Mutating a minibinder against a ribonuclease P protein

The target is the ribonuclease P protein component from Monoglobus.

Target sequence: MKGIAVLKRNTDFRRLYRQGKSAVTSTLVVYAMPNRQGTDRLGLTAGKKVGCAVKRNRAKRRLRALFADYSIKRLSGSVKKSCDFVIVARAAAVDASPARLRADFETAVSKVIKAAGV

Starting minibinder, our first parent sequence: DLDDDEKDELRDELVELLADVEDGDESTLKKMTSIAKRLGMSKGIVDALENSKDAVVARYLAVIMMVKLEQ

Backbone model:
């Protein structure tokens, strides 16, 4: 996905797990914390419990698309502080309805941004 | 000794458990403790997980376990 900076290093993911605000839903987990980069960054993970490589890649694509839409909303909402995000796909993310996955995503990001005070 | 697939599965489990950690949640802490024992973590770390009521402490200990899995 062009235009979205990526978290790739295990140390970046571990920082979010230790220090980030988190929200759990039936299909996904979101971690977030403010950063100093001037832009949002996204890390996506889908573990082996999600399924084979094809299923893991499908879950990641679905979550990346949701985050892209969300990023547009953040820009229109006058974002005051850029954040790092880690989104963890749970097994249900592969086949959840588009409405359920979007609802879970929106609930989770709203909770973590409110908790982080940004 | 754990193979790479088992390490990946434990890391994934830790990530999900971390997101579910709440003060006083014995079920989540018991699962993390079981992983710590399988990893051969010190008695001090295992005891800290069993007695923790602080989500910040539990999250920190889970990250230590993730680092061990990467070794």
């Amino acid at each position: 996905m062009k235009g979205i900076a990526v978290l790739k290093r295990n140390t970046d993911f571990r920082r979010l797990y230790r220090q980030g605000k988190s929200a759990v839903t039936s299909t996904l987990v979101v971690y977030a914390m403010p950063n100093r980069q001037g832009t949002d960054r996204l890390g996506l993970t889908a573990g082996k419990k999600v399924g084979c490589a094809v299923k893991r890649n499908r879950a990641k694509r679905r979550l990346r698309a949701l985050f892209a839409d969300y990023s547009i909303k953040r820009l229109s909402g006058s974002v005051k502080k850029s954040c790092d995000f880690v989104i963890v796909a749970r097994a249900a993310a592969v086949d959840a309805s588009p409405a359920r996955l979007r609802a879970d995503f929106e609930t989770a990001v709203s909770k973590v941004i409110k908790a982080a005070g940004v | 000794d754990l193979d790479d697939d088992e390490k990946d599965e434990l890391r994934d489990e830790l990530v999900e458990l971390l997101a579910d950690v709440e003060d006083g949640d014995e079920s989540t802490l018991k699962k993390m403790t079981s992983i710590a024992k399988r990893l051969g973590m010190s008695k001090g770390i295992v005891d800290a997980l069993e007695n923790s009521k602080d989500a910040v402490v539990a999250r920190y200990l889970a990250v230590i376990m993730m680092v061990k899995l990467e070794q």

All the structures and binding outcomes here are computational predictions, and none has been measured.

1. We begin with Leu18Asn/Arg59Tyr/Val63Arg/Met66Leu in the binder. Leu18, Val63 and Met66 between them cover target Arg14, Tyr17 and Arg18, while Arg59 hydrogen-bonds to the target backbone at Tyr17 and Gly20. The set is computed to be unfavorable. No reliable complex emerges, but Arg63 plausibly brings positive charge too near the target's arginines, and tyrosine may not replace the bonds of Arg59.

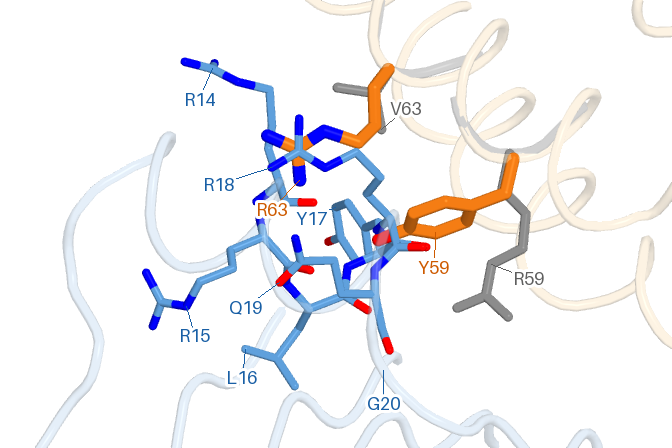
Val63Arg/Arg59Tyr on the parent's pose near target Arg14, Tyr17 and Arg18, with old side chains gray, new ones orange and target residues blue. In every panel, a dashed line is a polar contact in that particular model; the text goes by what most predictions agree on, which may be fewer bonds.

2. Next comes Asp8Asn/Glu13Lys, in the binder's first helix. Asp8 grazes target Lys48, and Glu13 has no lasting partner. This variant underperforms in silico and cannot be placed with confidence. Direct contacts explain little here, though making the binder less negative may weaken its attraction to a site rich in lysine and arginine.

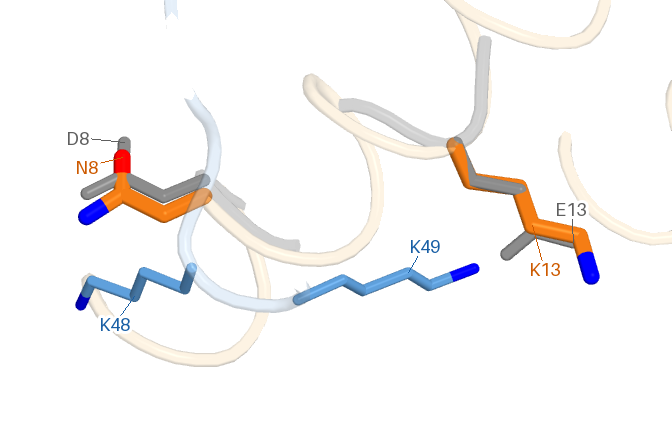
Asp8Asn/Glu13Lys on the parent's pose, beside target Lys48 and Lys49.

3. Asp8Glu/Val15Arg/Leu18Phe/Val63Tyr enlarges four side chains. Asp8 borders target Lys48, Val15 sits against target Tyr17 and Val88, Leu18 shares that tyrosine, and Val63 meets target Arg14 and Arg18. The computed result is unfavorable, with no settled binding mode. One suspect is Arg15, a long charged group in a largely nonpolar spot.

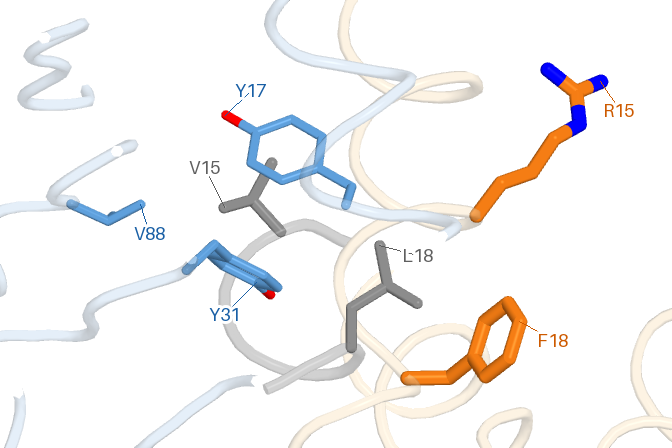
Val15Arg/Leu18Phe on the parent's pose, with target Tyr17, Tyr31 and Val88.

4. Now take Val15Asn/Ala19Val/Val67Met/Glu70Lys. Val15 and Ala19 both hydrogen-bond through their backbones to target Tyr31. In the fourth helix, Val67 touches target Arg14, and Glu70 forms a salt bridge with it. The combination underperforms in silico, leaving its contacts uncertain. Lys70 probably repels that arginine, while Asn15 gives up hydrophobic surface.

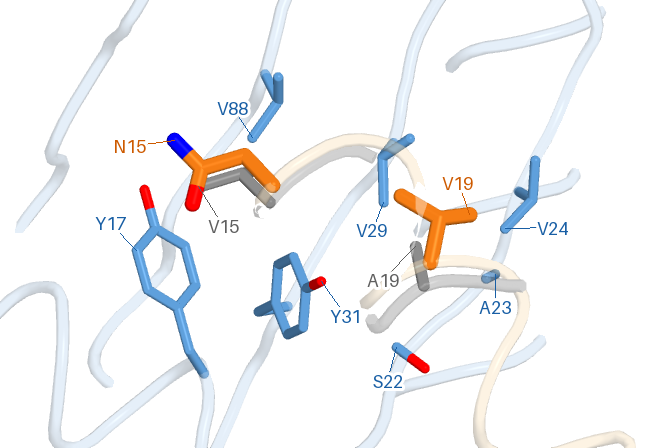
Val15Asn/Ala19Val on the parent's pose, among target Tyr17, Val29, Tyr31 and Val88.

5. Glu13Lys/Ala19Ser changes a glutamate with no steady contact and an alanine resting against target Val29. The pair is computed to be unfavorable and yields no dependable pose. A hydroxyl may be costly beside valine, but Glu13Lys also appears in trial 2, so the charge reversal could equally be responsible.

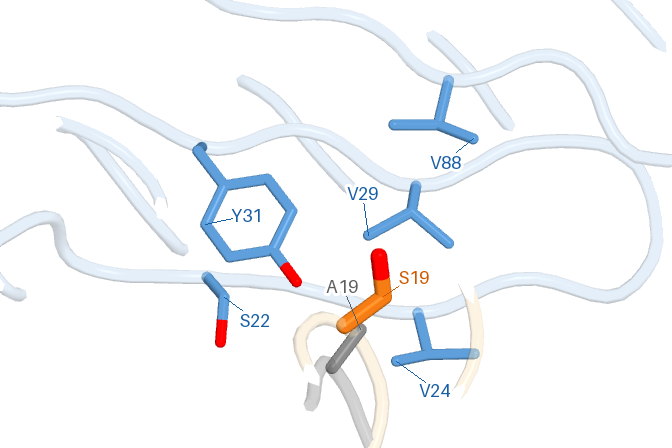
Ala19Ser on the parent's pose, near target Ser22, Val29 and Tyr31.

6. With Val15Leu/Glu70Phe, we alter the valine against target Tyr17 and Val88, and the glutamate bonded to target Asn10 and Arg14. In silico, this underperforms the parent sequence, and its placement is unresolved. Phenylalanine cannot keep the salt bridge. Leucine, which branches farther from the backbone than valine, may also fit less well.

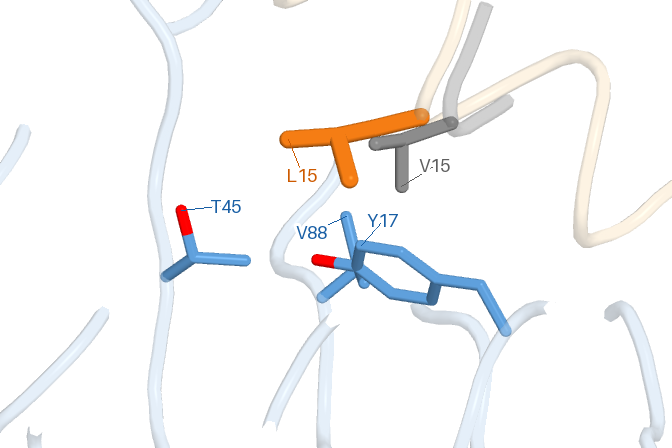
Val15Leu on the parent's pose, with target Tyr17, Thr45 and Val88.

7. Consider Asp5Glu/Asp12Gln/Leu18Phe/Arg59Tyr. Asp5 pairs with the charge of target Lys48 and Asp12 bonds to its backbone, while Leu18 and Arg59 both engage target Tyr17. These mutations are computed to be unfavorable. Without a trustworthy complex we can only infer why, but this trial shares Arg59Tyr with the first and also removes a negative charge.

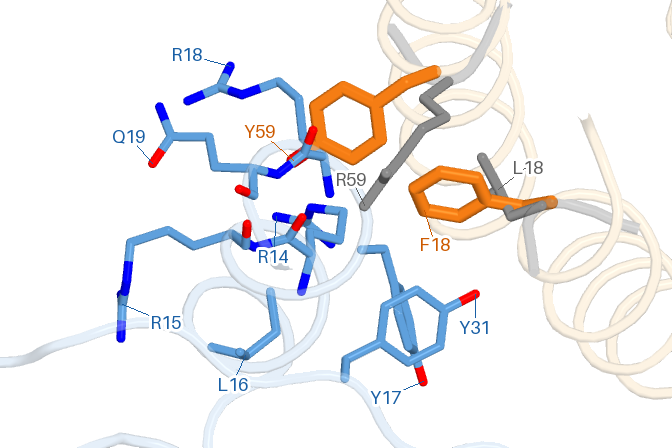
Leu18Phe/Arg59Tyr on the parent's pose, around target Tyr17, Arg18 and Tyr31.

8. Asp5Tyr/Asp12Val/Val67Leu/Glu70Asn involves both contacting helices: the aspartates engage target Lys48, and Val67 and Glu70 meet target Arg14. The variant underperforms in silico and finds no clear docking position. Removing three acidic groups that face basic residues is a likely cause.

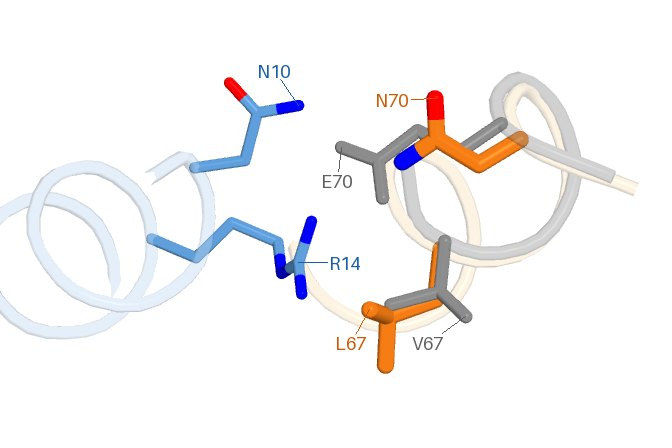
Val67Leu/Glu70Asn on the parent's pose, beside target Asn10 and Arg14.

9. In Glu16Ile/Leu18Asn, the old glutamate only brushes target Arg90, and the leucine leans on target Tyr17. The pair is computed to be strongly favorable and gives us a new parent sequence. Ile16 lies against target Arg90, while Asn18 hydrogen-bonds to target Tyr31 and the backbone of target Tyr17. Elsewhere, binder Ala19 and Arg59 gain bonds to target Ser22, and binder Asp20 reaches target Val24, although some contacts lapse, including that of Ala19 with target Val29. Added packing and well-placed hydrogen bonds probably explain the gain, but neither mutation is tested alone. Notice that Leu18Asn was also in trial 1: a losing set can contain a mutation that belongs to a winning one.

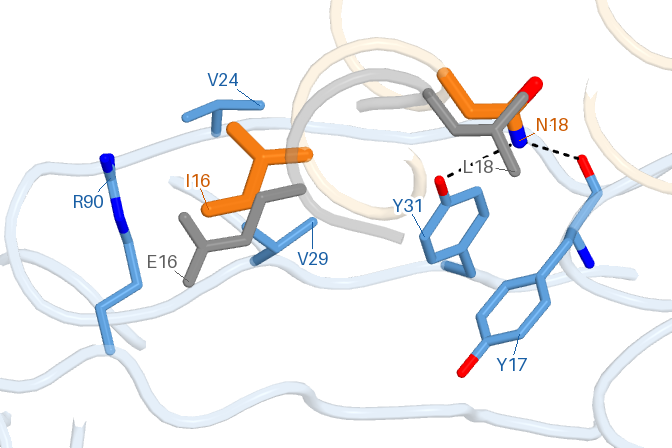
Glu16Ile/Leu18Asn with target Tyr17, Tyr31 and Arg90.

10. From here we try Asp12Lys/Ile16Val/Asp20Asn/Arg59Phe. Asp12 bonds to the backbone of target Lys48, Ile16 touches target Arg90, Asp20 touches target Val24, and Arg59 bonds to target Gly20 and Ser22. This underperforms badly in silico, with no credible pose. Phenylalanine cannot supply the arginine's hydrogen bonds, and Lys12 may be repelled by target Lys48.

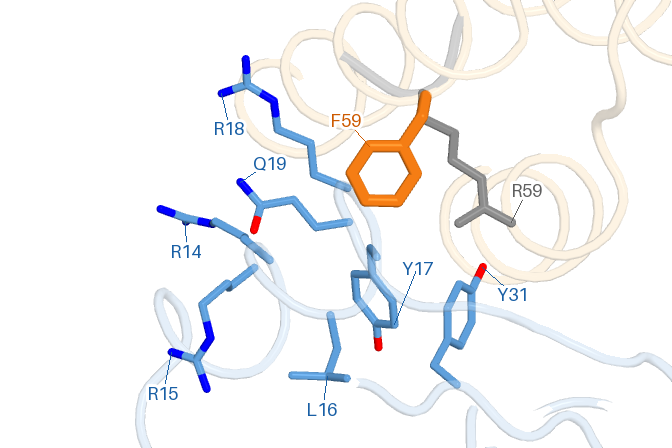
Arg59Phe on the parent's pose, near target Tyr17, Arg18 and Gln19.

11. Asp20Glu/Val56Ser lengthens the acid touching target Val24 and replaces a valine that has no regular target contact. The variant outperforms in silico and becomes the parent sequence. Glu20 touches the same valine, and Ser56 still lacks a partner, so the contacts do not explain the improvement.

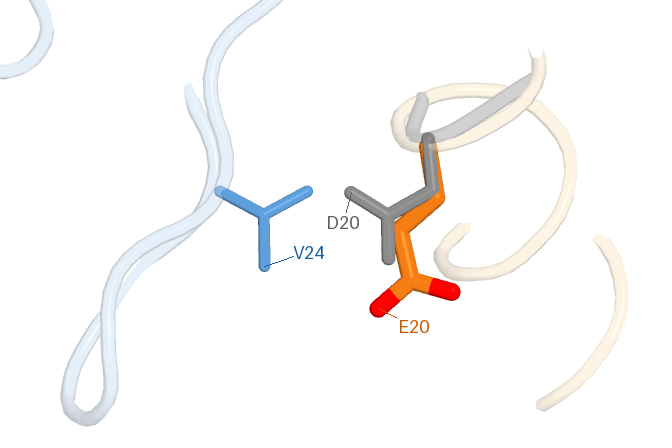
Asp20Glu beside target Val24.

12. Next is Asp12Glu/Ile16Gln/Glu20Lys/Tyr60Phe, at positions that meet the target's Lys48 backbone, Arg90, Val24 and Arg18, respectively. The set is computed to be about neutral, so the parent sequence stays. Glu12 trades its hydrogen bond for contact with target Gly47, Gln16 hydrogen-bonds to target Arg90, and Lys20 and Phe60 keep the old partners. Binder Val15 loses touch with target Val88. Gains and losses may cancel, and position 16 apparently need not be hydrophobic.

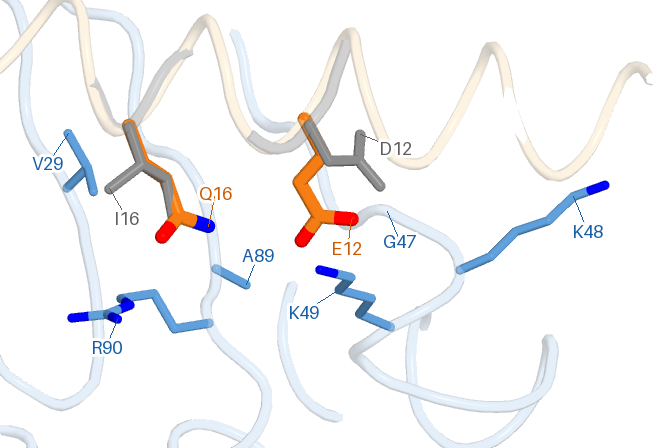
Asp12Glu/Ile16Gln with target Gly47, Lys48 and Arg90.

13. We turn to Asp8Glu/Val15Ile/Glu22Pro/Ser34Ala. By now Asp8 forms a salt bridge with target Lys48. Val15 sits against target Tyr17 and Val88, while Glu22 and Ser34 make no steady target contact. The set is computed to be favorable, and all four mutations enter the parent sequence. Glu8 and Ile15 retain the existing contacts, Pro22 skims target Ser22, binder Asp23 gains a salt bridge to target Lys111, and binder Arg59 settles against target Arg18. Isoleucine keeps valine's branching and adds a carbon, so it may fill the space better, though its contribution is not isolated.

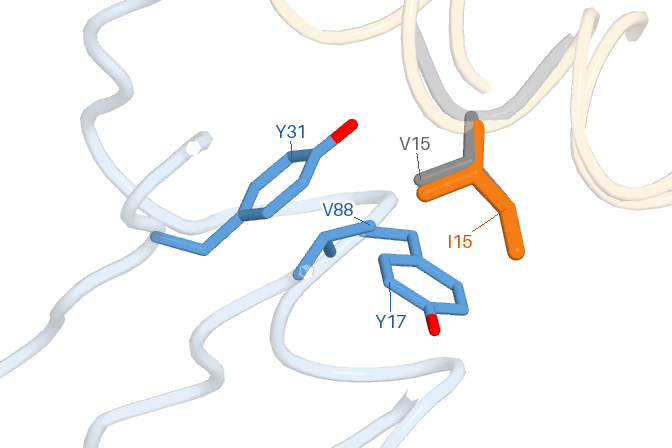
Val15Ile among target Tyr17, Tyr31 and Val88.

14. Now consider Asn18Ala/Arg59Gln/Tyr60Phe/Glu70Asp. Asn18 bonds to target Tyr17 and Tyr31, and Arg59 to target Gly20 and Ser22. Tyr60 and Glu70 meet target Arg18 and Arg14, respectively. The variant underperforms by a wide margin in silico. Phe60 and Asp70 preserve their contacts, but Ala18 scarcely reaches target Tyr31, Gln59 bonds only to the backbone of target Tyr17, and binder Ile16 leaves target Arg90. The damage most likely comes from dismantling the hydrogen bonds at positions 18 and 59.

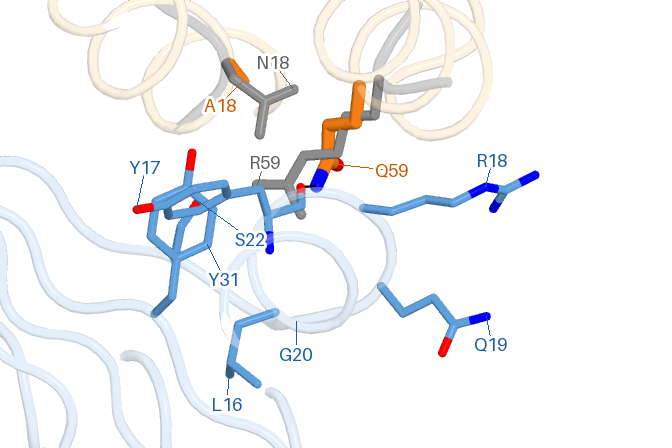
Asn18Ala/Arg59Gln with target Tyr17, Gly20, Ser22 and Tyr31.

15. Glu8Met/Glu70Asp replaces the glutamates paired with target Lys48 and Arg14. The computed outcome is essentially unchanged, and we keep the parent sequence. Met8 lies along the lysine without a salt bridge, while Asp70 still bridges to the arginine. Charge at position 8 thus seems dispensable here, perhaps because binder Asp5 pairs with the same lysine. The result also argues against blaming Glu70Asp for trial 14.

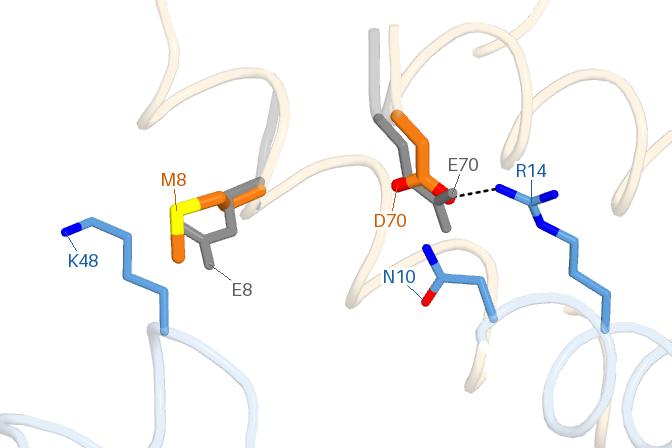
Glu8Met/Glu70Asp with target Asn10, Arg14 and Lys48.

16. In Glu8Gln/Asp12Lys/Glu20Asn/Arg59Trp, the first two positions engage target Lys48, Glu20 lightly contacts target Val24, and Arg59 meets target Arg18, Gly20 and Ser22. This is computed to be strongly unfavorable, and no convincing complex forms. As in trial 10, charge reversal at position 12 comes with an aromatic ring at 59, so repulsion and lost hydrogen bonds are both plausible.

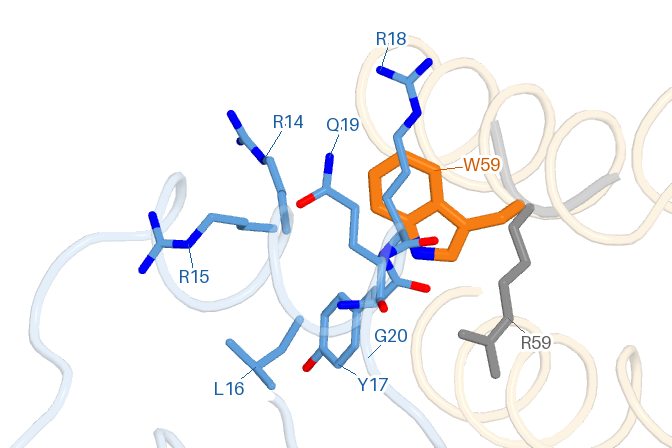
Arg59Trp on the parent's pose, near target Tyr17, Arg18 and Gly20.

17. Glu8Val/Ile15Tyr/Asn18Phe/Val67Pro changes a partner of target Lys48, two residues contacting target Tyr17 and Tyr31, and a valine against target Arg14. In silico it underperforms severely, and its binding geometry is undetermined. The two rings may crowd the target's tyrosines, Phe18 cannot make asparagine's hydrogen bonds, and proline probably disturbs the fourth helix.

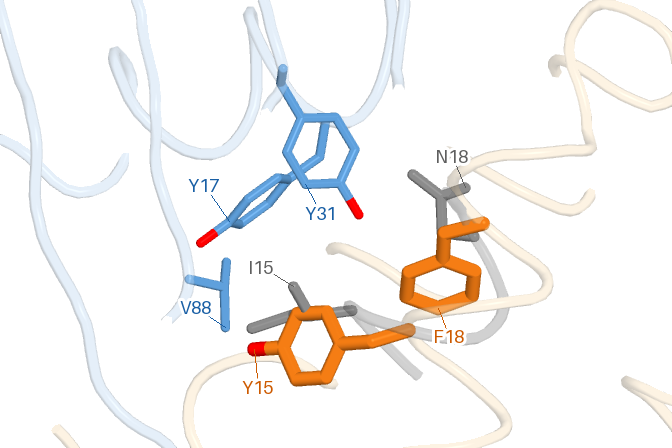
Ile15Tyr/Asn18Phe with target Tyr17, Tyr31 and Val88.

The best design overall comes from trial 13 and carries Asp8Glu/Val15Ile/Glu16Ile/Leu18Asn/Asp20Glu/Glu22Pro/Ser34Ala/Val56Ser. It far outperforms the starting design in silico, and its interface is predicted with confidence.

Final sequence: DLDDDEKEELRDELIILNAEVPDGDESTLKKMTAIAKRLGMSKGIVDALENSKDASVARYLAVIMMVKLEQ

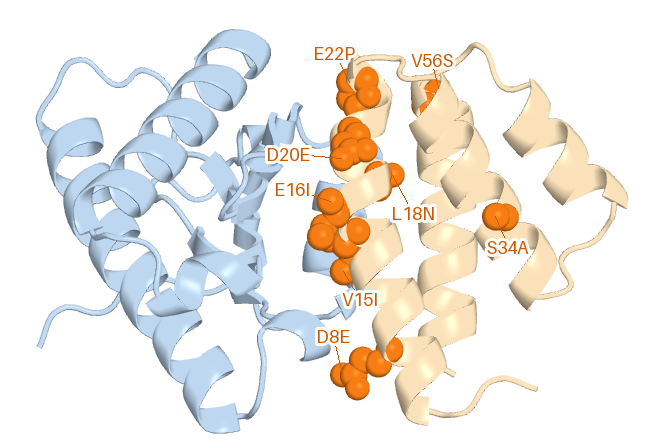
The final complex, with the target pale blue, the binder pale orange and side chains that differ from the start as orange spheres.

So what does this target want? Around its Tyr17 and Tyr31, the predictions favor compact packing alongside hydrogen bonds. That means isoleucine or valine at binder position 15, against target Tyr17 and Val88, asparagine at 18, and a small alanine at 19. They also favor arginine at 59, bonding to target Gly20 and Ser22: every variant replacing it underperforms, though always alongside other mutations. At binder position 16, isoleucine suits target Arg90, and glutamine appears tolerated.

Toward the target's basic residues, the predictions favor acids: binder positions 5 and 12 by target Lys48, 23 by target Lys111, and either glutamate or aspartate at 70 by target Arg14. Position 8 accepts an acid or methionine. Along the fourth helix, an aromatic residue at 60 and nonpolar ones at 63, 66 and 67 cover target Arg14, Tyr17 and Arg18.

The features to avoid, inferred from combined mutations, are positive charge at binder positions 12, 13, 63 and 70, bulky or polar side chains at 15, aromatic rings at 18 and 59, and proline within the fourth helix.